The binding site on BEM2, a GTPase-activating protein from Saccharomyces cerevisiae, mixes hydrophobic patches with charged and amide side chains. An antibody Fv must cover the former while finding partners for the latter. Every structure here is modelled, and each effect on binding is a computed judgment of that interface, not a measurement.

Target: VPLEDVCERENTLIPTIVVKLLEEIELRGLDEVGLYRIPGSIGSINALKNAFDEEGATDNSFTLEDDRWFEVNAIAGCFKMYLRELPDSLFSHAMVNDFTDLAIKYKAHAMVNEEYKRMMNELLQKLPTCYYQTLKRIVFHLNKVHQHVVNNKMDASNLAIVFSMSFINQEDLANSMGSRLGAVQTILQDFIKNPNDYF

Starting Fv: VH: EVQLVQSGAEVKKPGATVKISCKVSGYTFTDYYIHWVQQAPGKGLEWMGWINPDSGETYYNQKFKDKATITADKSTDTAYMELSSLRSEDTAVYFCARGYYEDWFDPWGQGTLVTVSS VL: DIQMTQSPSSVSASVGDRVTITCKASQDIRSYVAWYQQKPGKAPKLLIYAASSLQSGVPSRFSGSGSGTDFTLTISSLQPEDFATYYCQQYYSYTFGGGTKVEIK

Backbone model:
């Protein structure tokens, strides 16, 4: 289901599943060694995803305070899987080339950092509201994960790698000269380290 | 063109060590993981582990964690896998492959035959 | 650990035949399946990713289907260059099926 359709159906700026999963990880998972990198049990991930599809769509009181959801890595896995299965990436199909072209120019030293940040902010303001707000929530979440790197061993570059495929579809990547994945990683790493520069 | 080029075939005695290289070209080495896969003679494929070449972090199939050591050299765009305490059952073709986190493998190196015989 | 059970182990077929290869996962792996072709003495080559997405440059006679636990690779009209061994793979935690050798009849 497209991101915009979920937010419209729920009358929210951010999908409920995203908010609930991220809140639970922030509550009890920030110090988990290998958070987002170590895979959770796929049986638990599937069970959690199905519970959201069946219960979370019709009951705003749905909660992760349940013995079924004890495994932090399954909660993290469910979030990663939700993002990767969105029919449109978080930079959107319409704008992903604009984001990545800007980062490619910056990586090639074709612009200074201050100009890059200004132009990136302009692109972010062009995203539909639900894309922008969901991205903002995710970036600040990943910044919190990054702040716990001493315990969880997940720095900004590791997080950028884990999440890059949520921001560019395989179709868009296959149509490039192979440079766009590195551009997404550069964008995400900067967002995670410096969220207040962009959001 | 993305290419992974592996070092040549090796013949070793039991107890020896071998180090296989996998040199990449045609893409930014640190943007992708390198995976290693074993194929014993006449057998199927078995995943051994991966390395993130940017950080040096590795993750191993439990079966191989005491057998294999995976490393990467960013300055030469080359991944390595060292196999220690070789036994005859370690005789296999070993492939490196480019992949990403929780993703398929594309492309693969040409494979390196390691033969362990007394 | 997620087991991939691939069948048949071999198939004898003629040029022009429709060939169907199946994989069954021991757990629901959604669409995290790839299919590879391997010719003798060569590295595997990616055909299908995400259960049904055709890799660039792969002929349209190859198709993948399925989700959850049951997956199928189909070759709609076998060509001489398709005689090879085919592997399914789940890439959530990286296990392969046992392979299916497609031989000329």

Numbering is sequential along each chain, and residues without a heavy-chain or light-chain label belong to the target. Each mutant is built from and compared with the best design so far, the incumbent.

## Mutant 1

Heavy-chain Asp103Gln replaces a salt-bridge partner of Arg84. Light-chain Arg30Asn replaces a side chain that pairs with Glu85, hydrogen-bonds to Asn46 and lies against Met81, close to the like-charged Lys49. Predicted affinity is about the same, and the start remains the incumbent. The glutamine only grazes Met165 and Leu173, while the asparagine hydrogen-bonds to Glu85. New contacts elsewhere may offset the lost salt bridges.

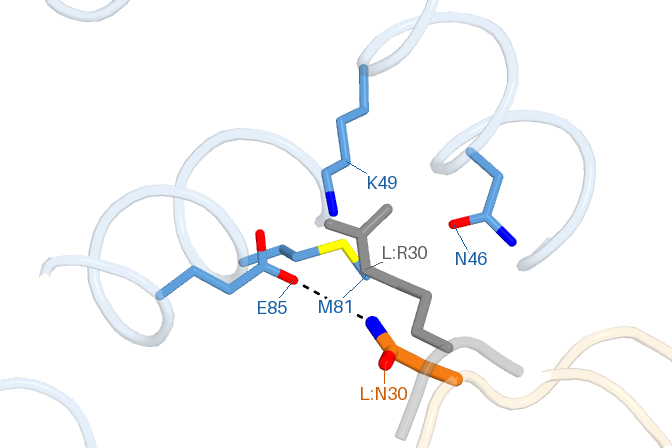
Light-chain Arg30Asn near Asn46, Lys49, Met81 and Glu85, with the old side chain gray, the new one orange and target residues blue. Dashes in these pictures mark polar contacts in a single prediction; the discussion ignores those that don't recur across predictions.

## Mutant 2

Heavy-chain Glu57Asp shortens an acid paired with Arg37, and light-chain Tyr91Phe removes a hydroxyl that has no steady target contact. The calculation disfavors the pair. No reliable bound structure emerges, so contacts cannot explain why.

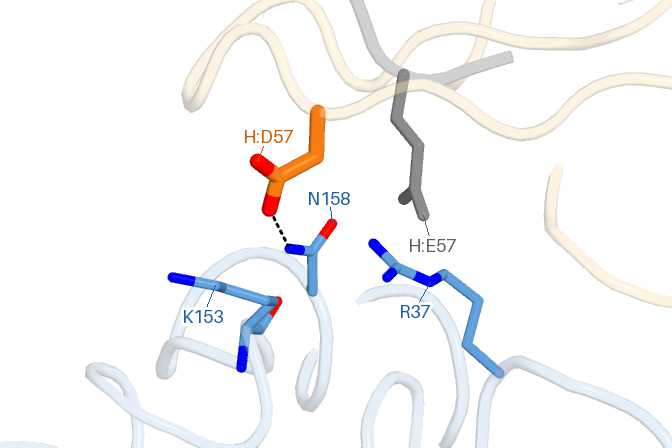
Heavy-chain Glu57Asp with Arg37, Lys153 and Asn158.

## Mutant 3

Heavy-chain Glu57Asp again shortens the CDR-H2 partner of Arg37, now with light-chain Ser53Thr at an unengaged CDR-L2 position. Predicted affinity increases, and both replacements enter the incumbent. The aspartate keeps the salt bridge and adds a hydrogen bond to Asn158, while the threonine bonds to Gln170. Either could help, and suspicion for mutant 2 now falls on its phenylalanine.

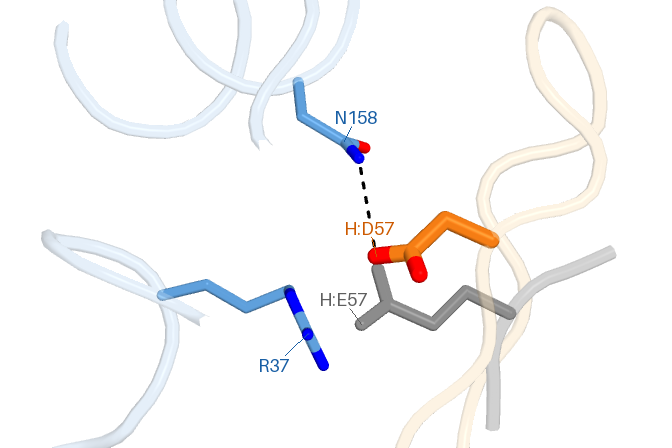
Heavy-chain Glu57Asp beside Arg37 and Asn158.

## Mutant 4

Heavy-chain Ser55Tyr enlarges a residue that brushes Asp155 and Asn158, and light-chain Thr53Ser alters the partner of Gln170. The calculation finds little difference, so neither is kept. The tyrosine rests on Asp155, perhaps compensating for losses that include the Gln170 hydrogen bond.

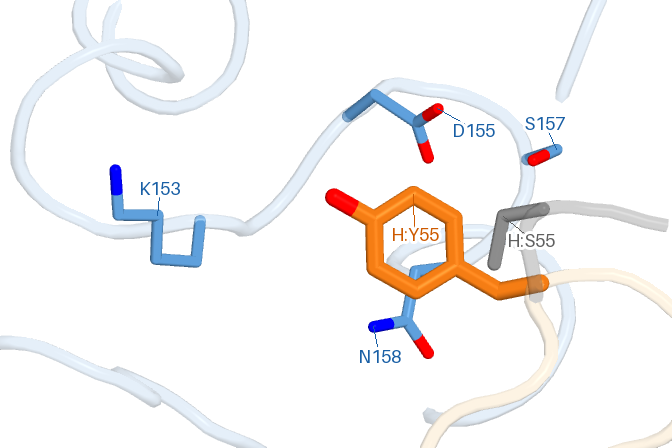
Heavy-chain Ser55Tyr among Lys153, Asp155, Ser157 and Asn158.

## Mutant 5

Heavy-chain Asp31Glu lengthens a CDR-H1 acid that pairs with Lys107 and touches Gly182, while light-chain Thr53Ser again changes the Gln170 partner. The predicted effect is neutral, and the incumbent stands. The glutamate keeps both contacts and adds Gln185, but the serine releases Gln170, plausibly an even exchange.

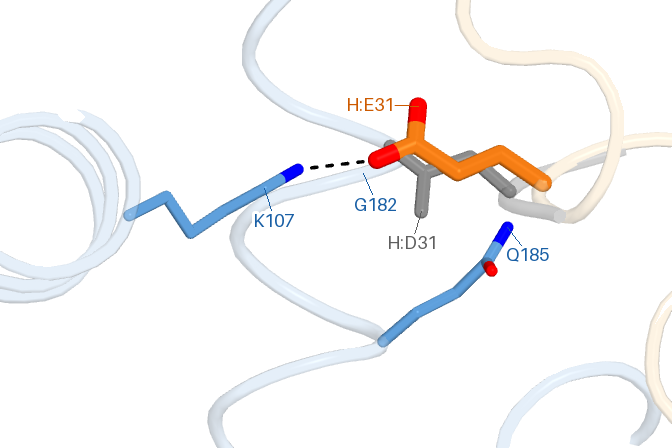
Heavy-chain Asp31Glu with Lys107, Gly182 and Gln185.

## Mutant 6

Light-chain Thr53Ser, at the Gln170 contact, accompanies light-chain Ser93Thr, at a CDR-L3 position with no steady partner. The mutant roughly ties the incumbent by the score and is set aside. Neither new residue engages the target, which suggests that the threonine's bond to Gln170 is dispensable.

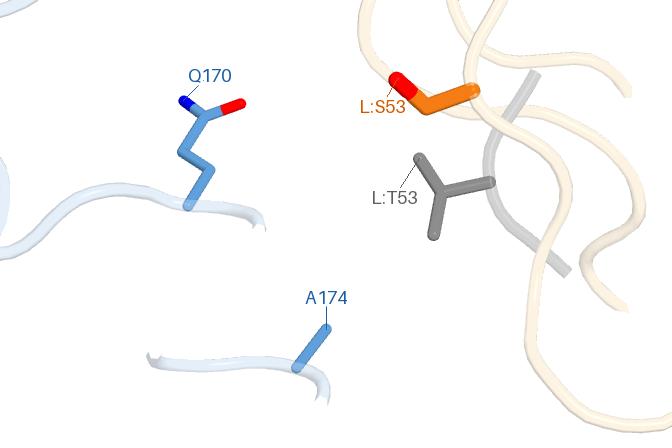
Light-chain Thr53Ser near Gln170 and Ala174.

## Mutant 7

Light-chain Thr53Lys alone exchanges the short partner of Gln170 for a long, cationic one. The predicted effect is positive, and the lysine is carried forward. The Gln170 bond persists, heavy-chain Trp104 and light-chain Tyr49 now meet Ala174, and heavy-chain Arg98 bonds to the Ser176 backbone. The benefit may come from this closer fit, or from attraction to nearby Glu171, although no salt bridge appears there.

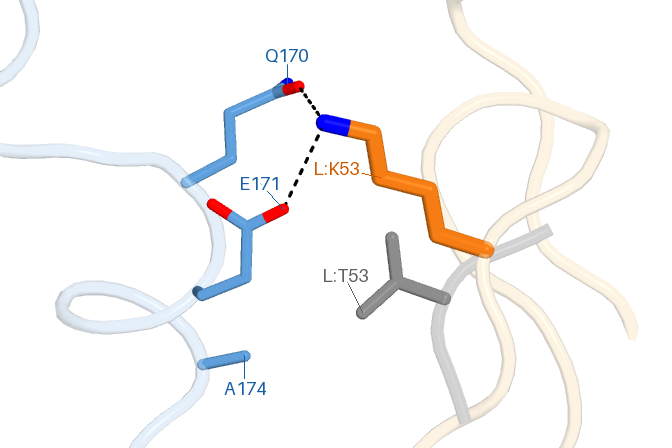
Light-chain Thr53Lys with Gln170, Glu171 and Ala174.

## Mutant 8

Light-chain Asp28Glu extends a CDR-L1 residue that holds Asn46 through packing and a backbone hydrogen bond. Light-chain Lys53Ser removes the lysine bonded to Gln170. Predicted affinity decreases sharply. The glutamate retains Asn46, but the serine disengages and heavy-chain Glu102 loses a salt bridge to Arg84. Such indirect losses may matter, though neither replacement can be blamed alone.

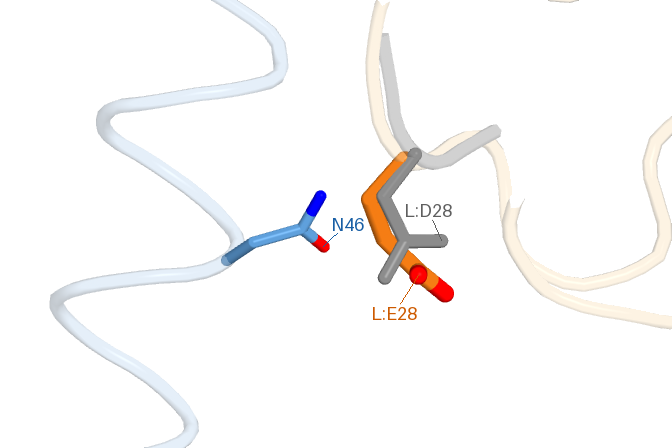
Light-chain Asp28Glu beside Asn46.

## Mutant 9

Light-chain Asp28Leu makes a neighbor of Asn46 hydrophobic, and light-chain Arg30Lys changes the cation spanning Asn46, Met81 and Glu85. This mutant is far inferior by the score. The leucine preserves its position's contacts, and the lysine keeps Met81 and Glu85 but loses Asn46. Arginine's branched guanidinium may bridge two polar partners better, though removing the acid could also cost.

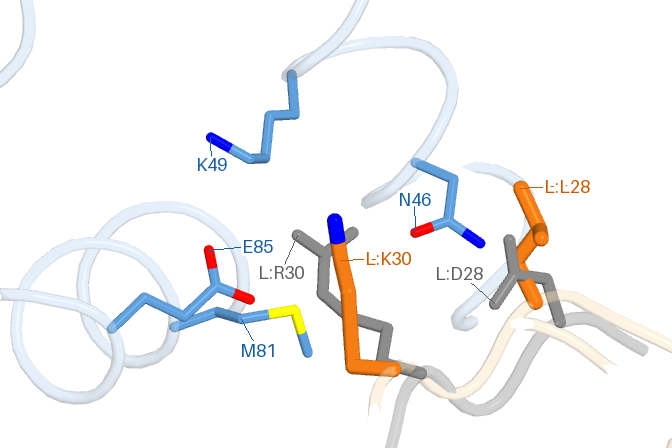
Light-chain Arg30Lys and Asp28Leu with Asn46, Lys49, Met81 and Glu85.

## Mutant 10

Light-chain Arg30Tyr puts a neutral ring in place of the Glu85 partner, and light-chain Lys53Ser shortens the Gln170 partner. The predicted effect is strongly negative. The modelled complex is too uncertain to offer a structural explanation.

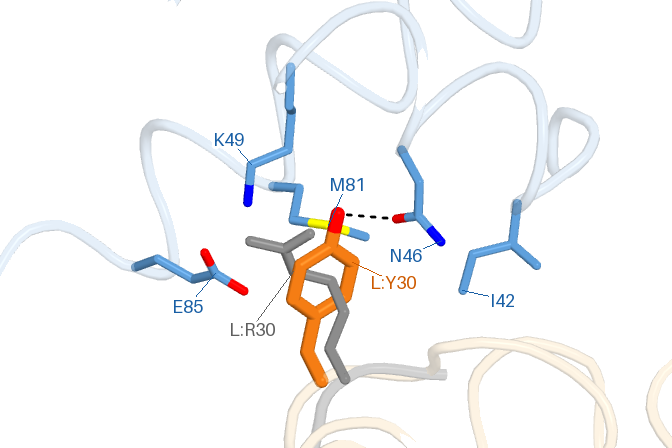
Light-chain Arg30Tyr among Ile42, Asn46, Lys49, Met81 and Glu85.

## Mutant 11

Light-chain Lys53Ser, at the Gln170 contact, joins light-chain Ser93Asp, which adds charge at an unengaged position. The combination is disfavored by the calculation. The serine bonds to Glu171 instead, and the aspartate finds no partner. Heavy-chain Tyr100 loses hydrogen bonds to the Ile161 backbone and Gln185, a possible source of the penalty.

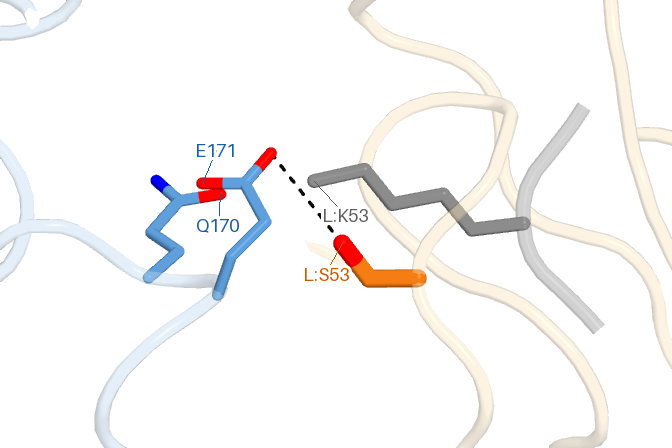
Light-chain Lys53Ser near Gln170 and Glu171.

## Mutant 12

Heavy-chain Asp103Asn neutralizes a CDR-H3 acid that by now only skims Arg84 and Leu173. Light-chain Lys53Ser again replaces the Gln170 partner. Predicted affinity increases slightly, and the incumbent takes both. The serine has no steady contact, but the asparagine settles against Met165 and heavy-chain Ser55 bonds to Asn158. These gains may cover the loss of the lysine, which appears not to be essential.

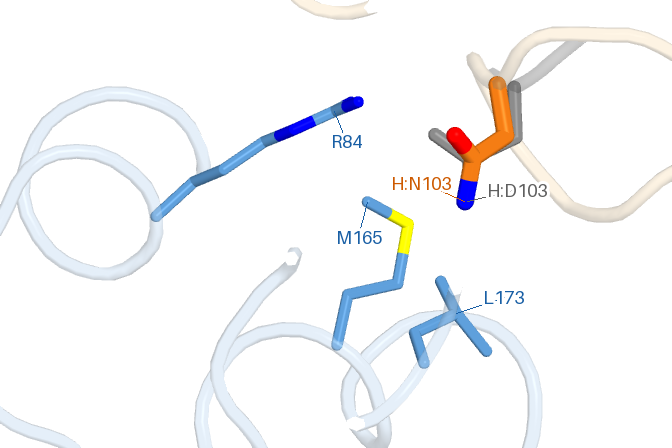
Heavy-chain Asp103Asn with Arg84, Met165 and Leu173.

## Mutant 13

Heavy-chain Tyr33Trp enlarges the ring on Ile161, and heavy-chain Asn103Asp restores charge beside Met165. The calculation strongly disfavors this mutant. The tryptophan still meets Ile161 and the aspartate makes only glancing contacts, while CDR-H2 loses interactions with Arg37, Ser157 and Asn158. Since earlier incumbents carry this aspartate, the bulky indole is the likelier cause.

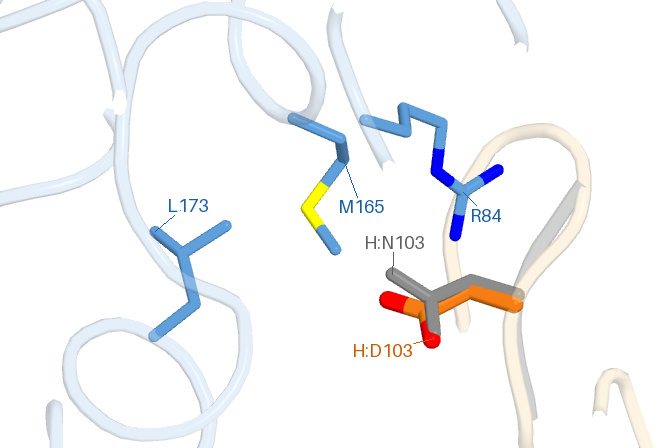
Heavy-chain Asn103Asp near Arg84, Met165 and Leu173.

## Mutant 14

Heavy-chain Asp54Glu lengthens a hydrogen-bond partner of Ser157, and heavy-chain Asn103Asp changes the Met165 contact. Heavy-chain Tyr101His shrinks a ring that lies against Arg37, Lys80 and Val162 and bonds to Lys80 and the backbones of Tyr36 and Arg37. Light-chain Ser93Glu alters an unengaged position.

The mutant is slightly superior by the score, and all four replacements are retained. The histidine gives up the backbone bonds but still touches Arg37 and Val162 and bonds to Lys80. The aspartate pairs with Arg84 as heavy-chain Glu102 loses that bridge, and neither new glutamate makes firm contact. CDR-H3 may fit this basic patch better, but no single replacement can be credited.

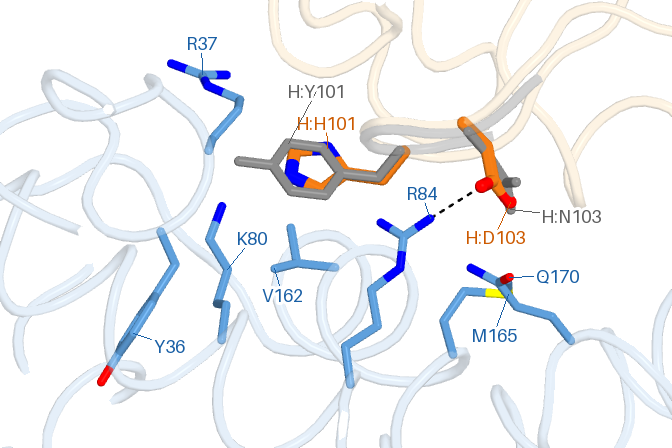
Heavy-chain Tyr101His and Asn103Asp with Tyr36, Arg37, Lys80, Arg84, Val162 and Met165.

## Mutant 15

Heavy-chain Tyr100Trp enlarges a ring nestled among Ile161, Ser164, Met165 and Leu181 and hydrogen-bonded to the Ile161 backbone, Ser164 and Gln185. Heavy-chain His101Tyr restores the phenol beside Arg37, Lys80 and Val162. A large decrease in predicted affinity follows. The restored tyrosine regains its backbone bonds, while the tryptophan touches Gln185 without bonding to it. Because earlier incumbents tolerate that tyrosine, the tryptophan's bulk and missing hydroxyl are the more probable cause.

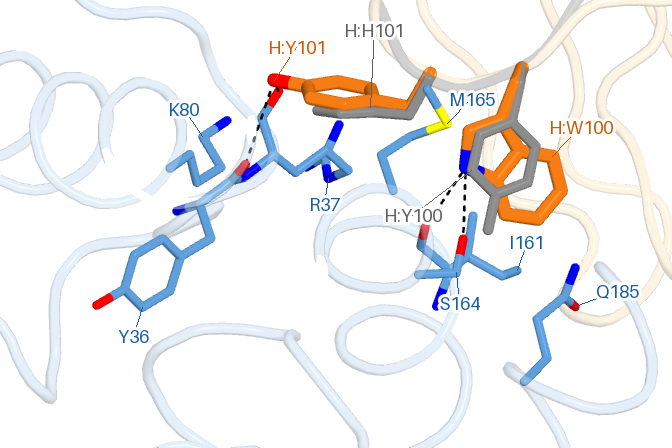
Heavy-chain Tyr100Trp and His101Tyr with Arg37, Lys80, Ile161, Ser164, Met165 and Gln185.

## What the site prefers

Mutant 14 is the best design, far superior to the start by the score, with a confidently modelled interface. It differs from the start by heavy-chain Asp54Glu, Glu57Asp and Tyr101His, and light-chain Ser93Glu.

Final Fv: VH: EVQLVQSGAEVKKPGATVKISCKVSGYTFTDYYIHWVQQAPGKGLEWMGWINPESGDTYYNQKFKDKATITADKSTDTAYMELSSLRSEDTAVYFCARGYHEDWFDPWGQGTLVTVSS VL: DIQMTQSPSSVSASVGDRVTITCKASQDIRSYVAWYQQKPGKAPKLLIYAASSLQSGVPSRFSGSGSGTDFTLTISSLQPEDFATYYCQQYYEYTFGGGTKVEIK

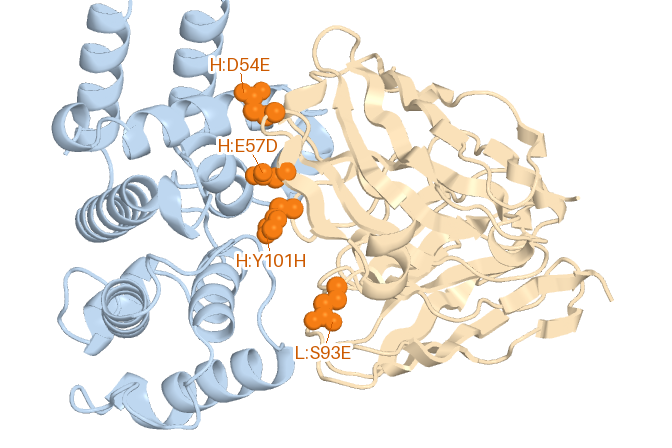
The final complex, with the target pale blue, the binder pale orange and side chains that differ from the start as orange spheres.

The predictions favor tyrosines over the hydrophobic patches: heavy-chain Tyr33 and Tyr100 around Ile161, and light-chain Tyr92 against Pro39, Ile42 and Met81. They favor acids at heavy-chain positions 57, 102 and 103, facing Arg37, Lys80 and Arg84, although the last position also accepts an amide. Heavy-chain position 101 suits a polar ring that bonds to Lys80, and light-chain Arg30 links Asn46 with Glu85. Lysine at light-chain position 53 outperforms threonine in the calculation, yet the best design does without it.

The predictions argue against tryptophan at heavy-chain positions 33 and 100. On the light chain, they caution against glutamate or leucine at 28, lysine or tyrosine at 30, and phenylalanine at 91. Each of these warnings rests on a paired replacement and remains an inference.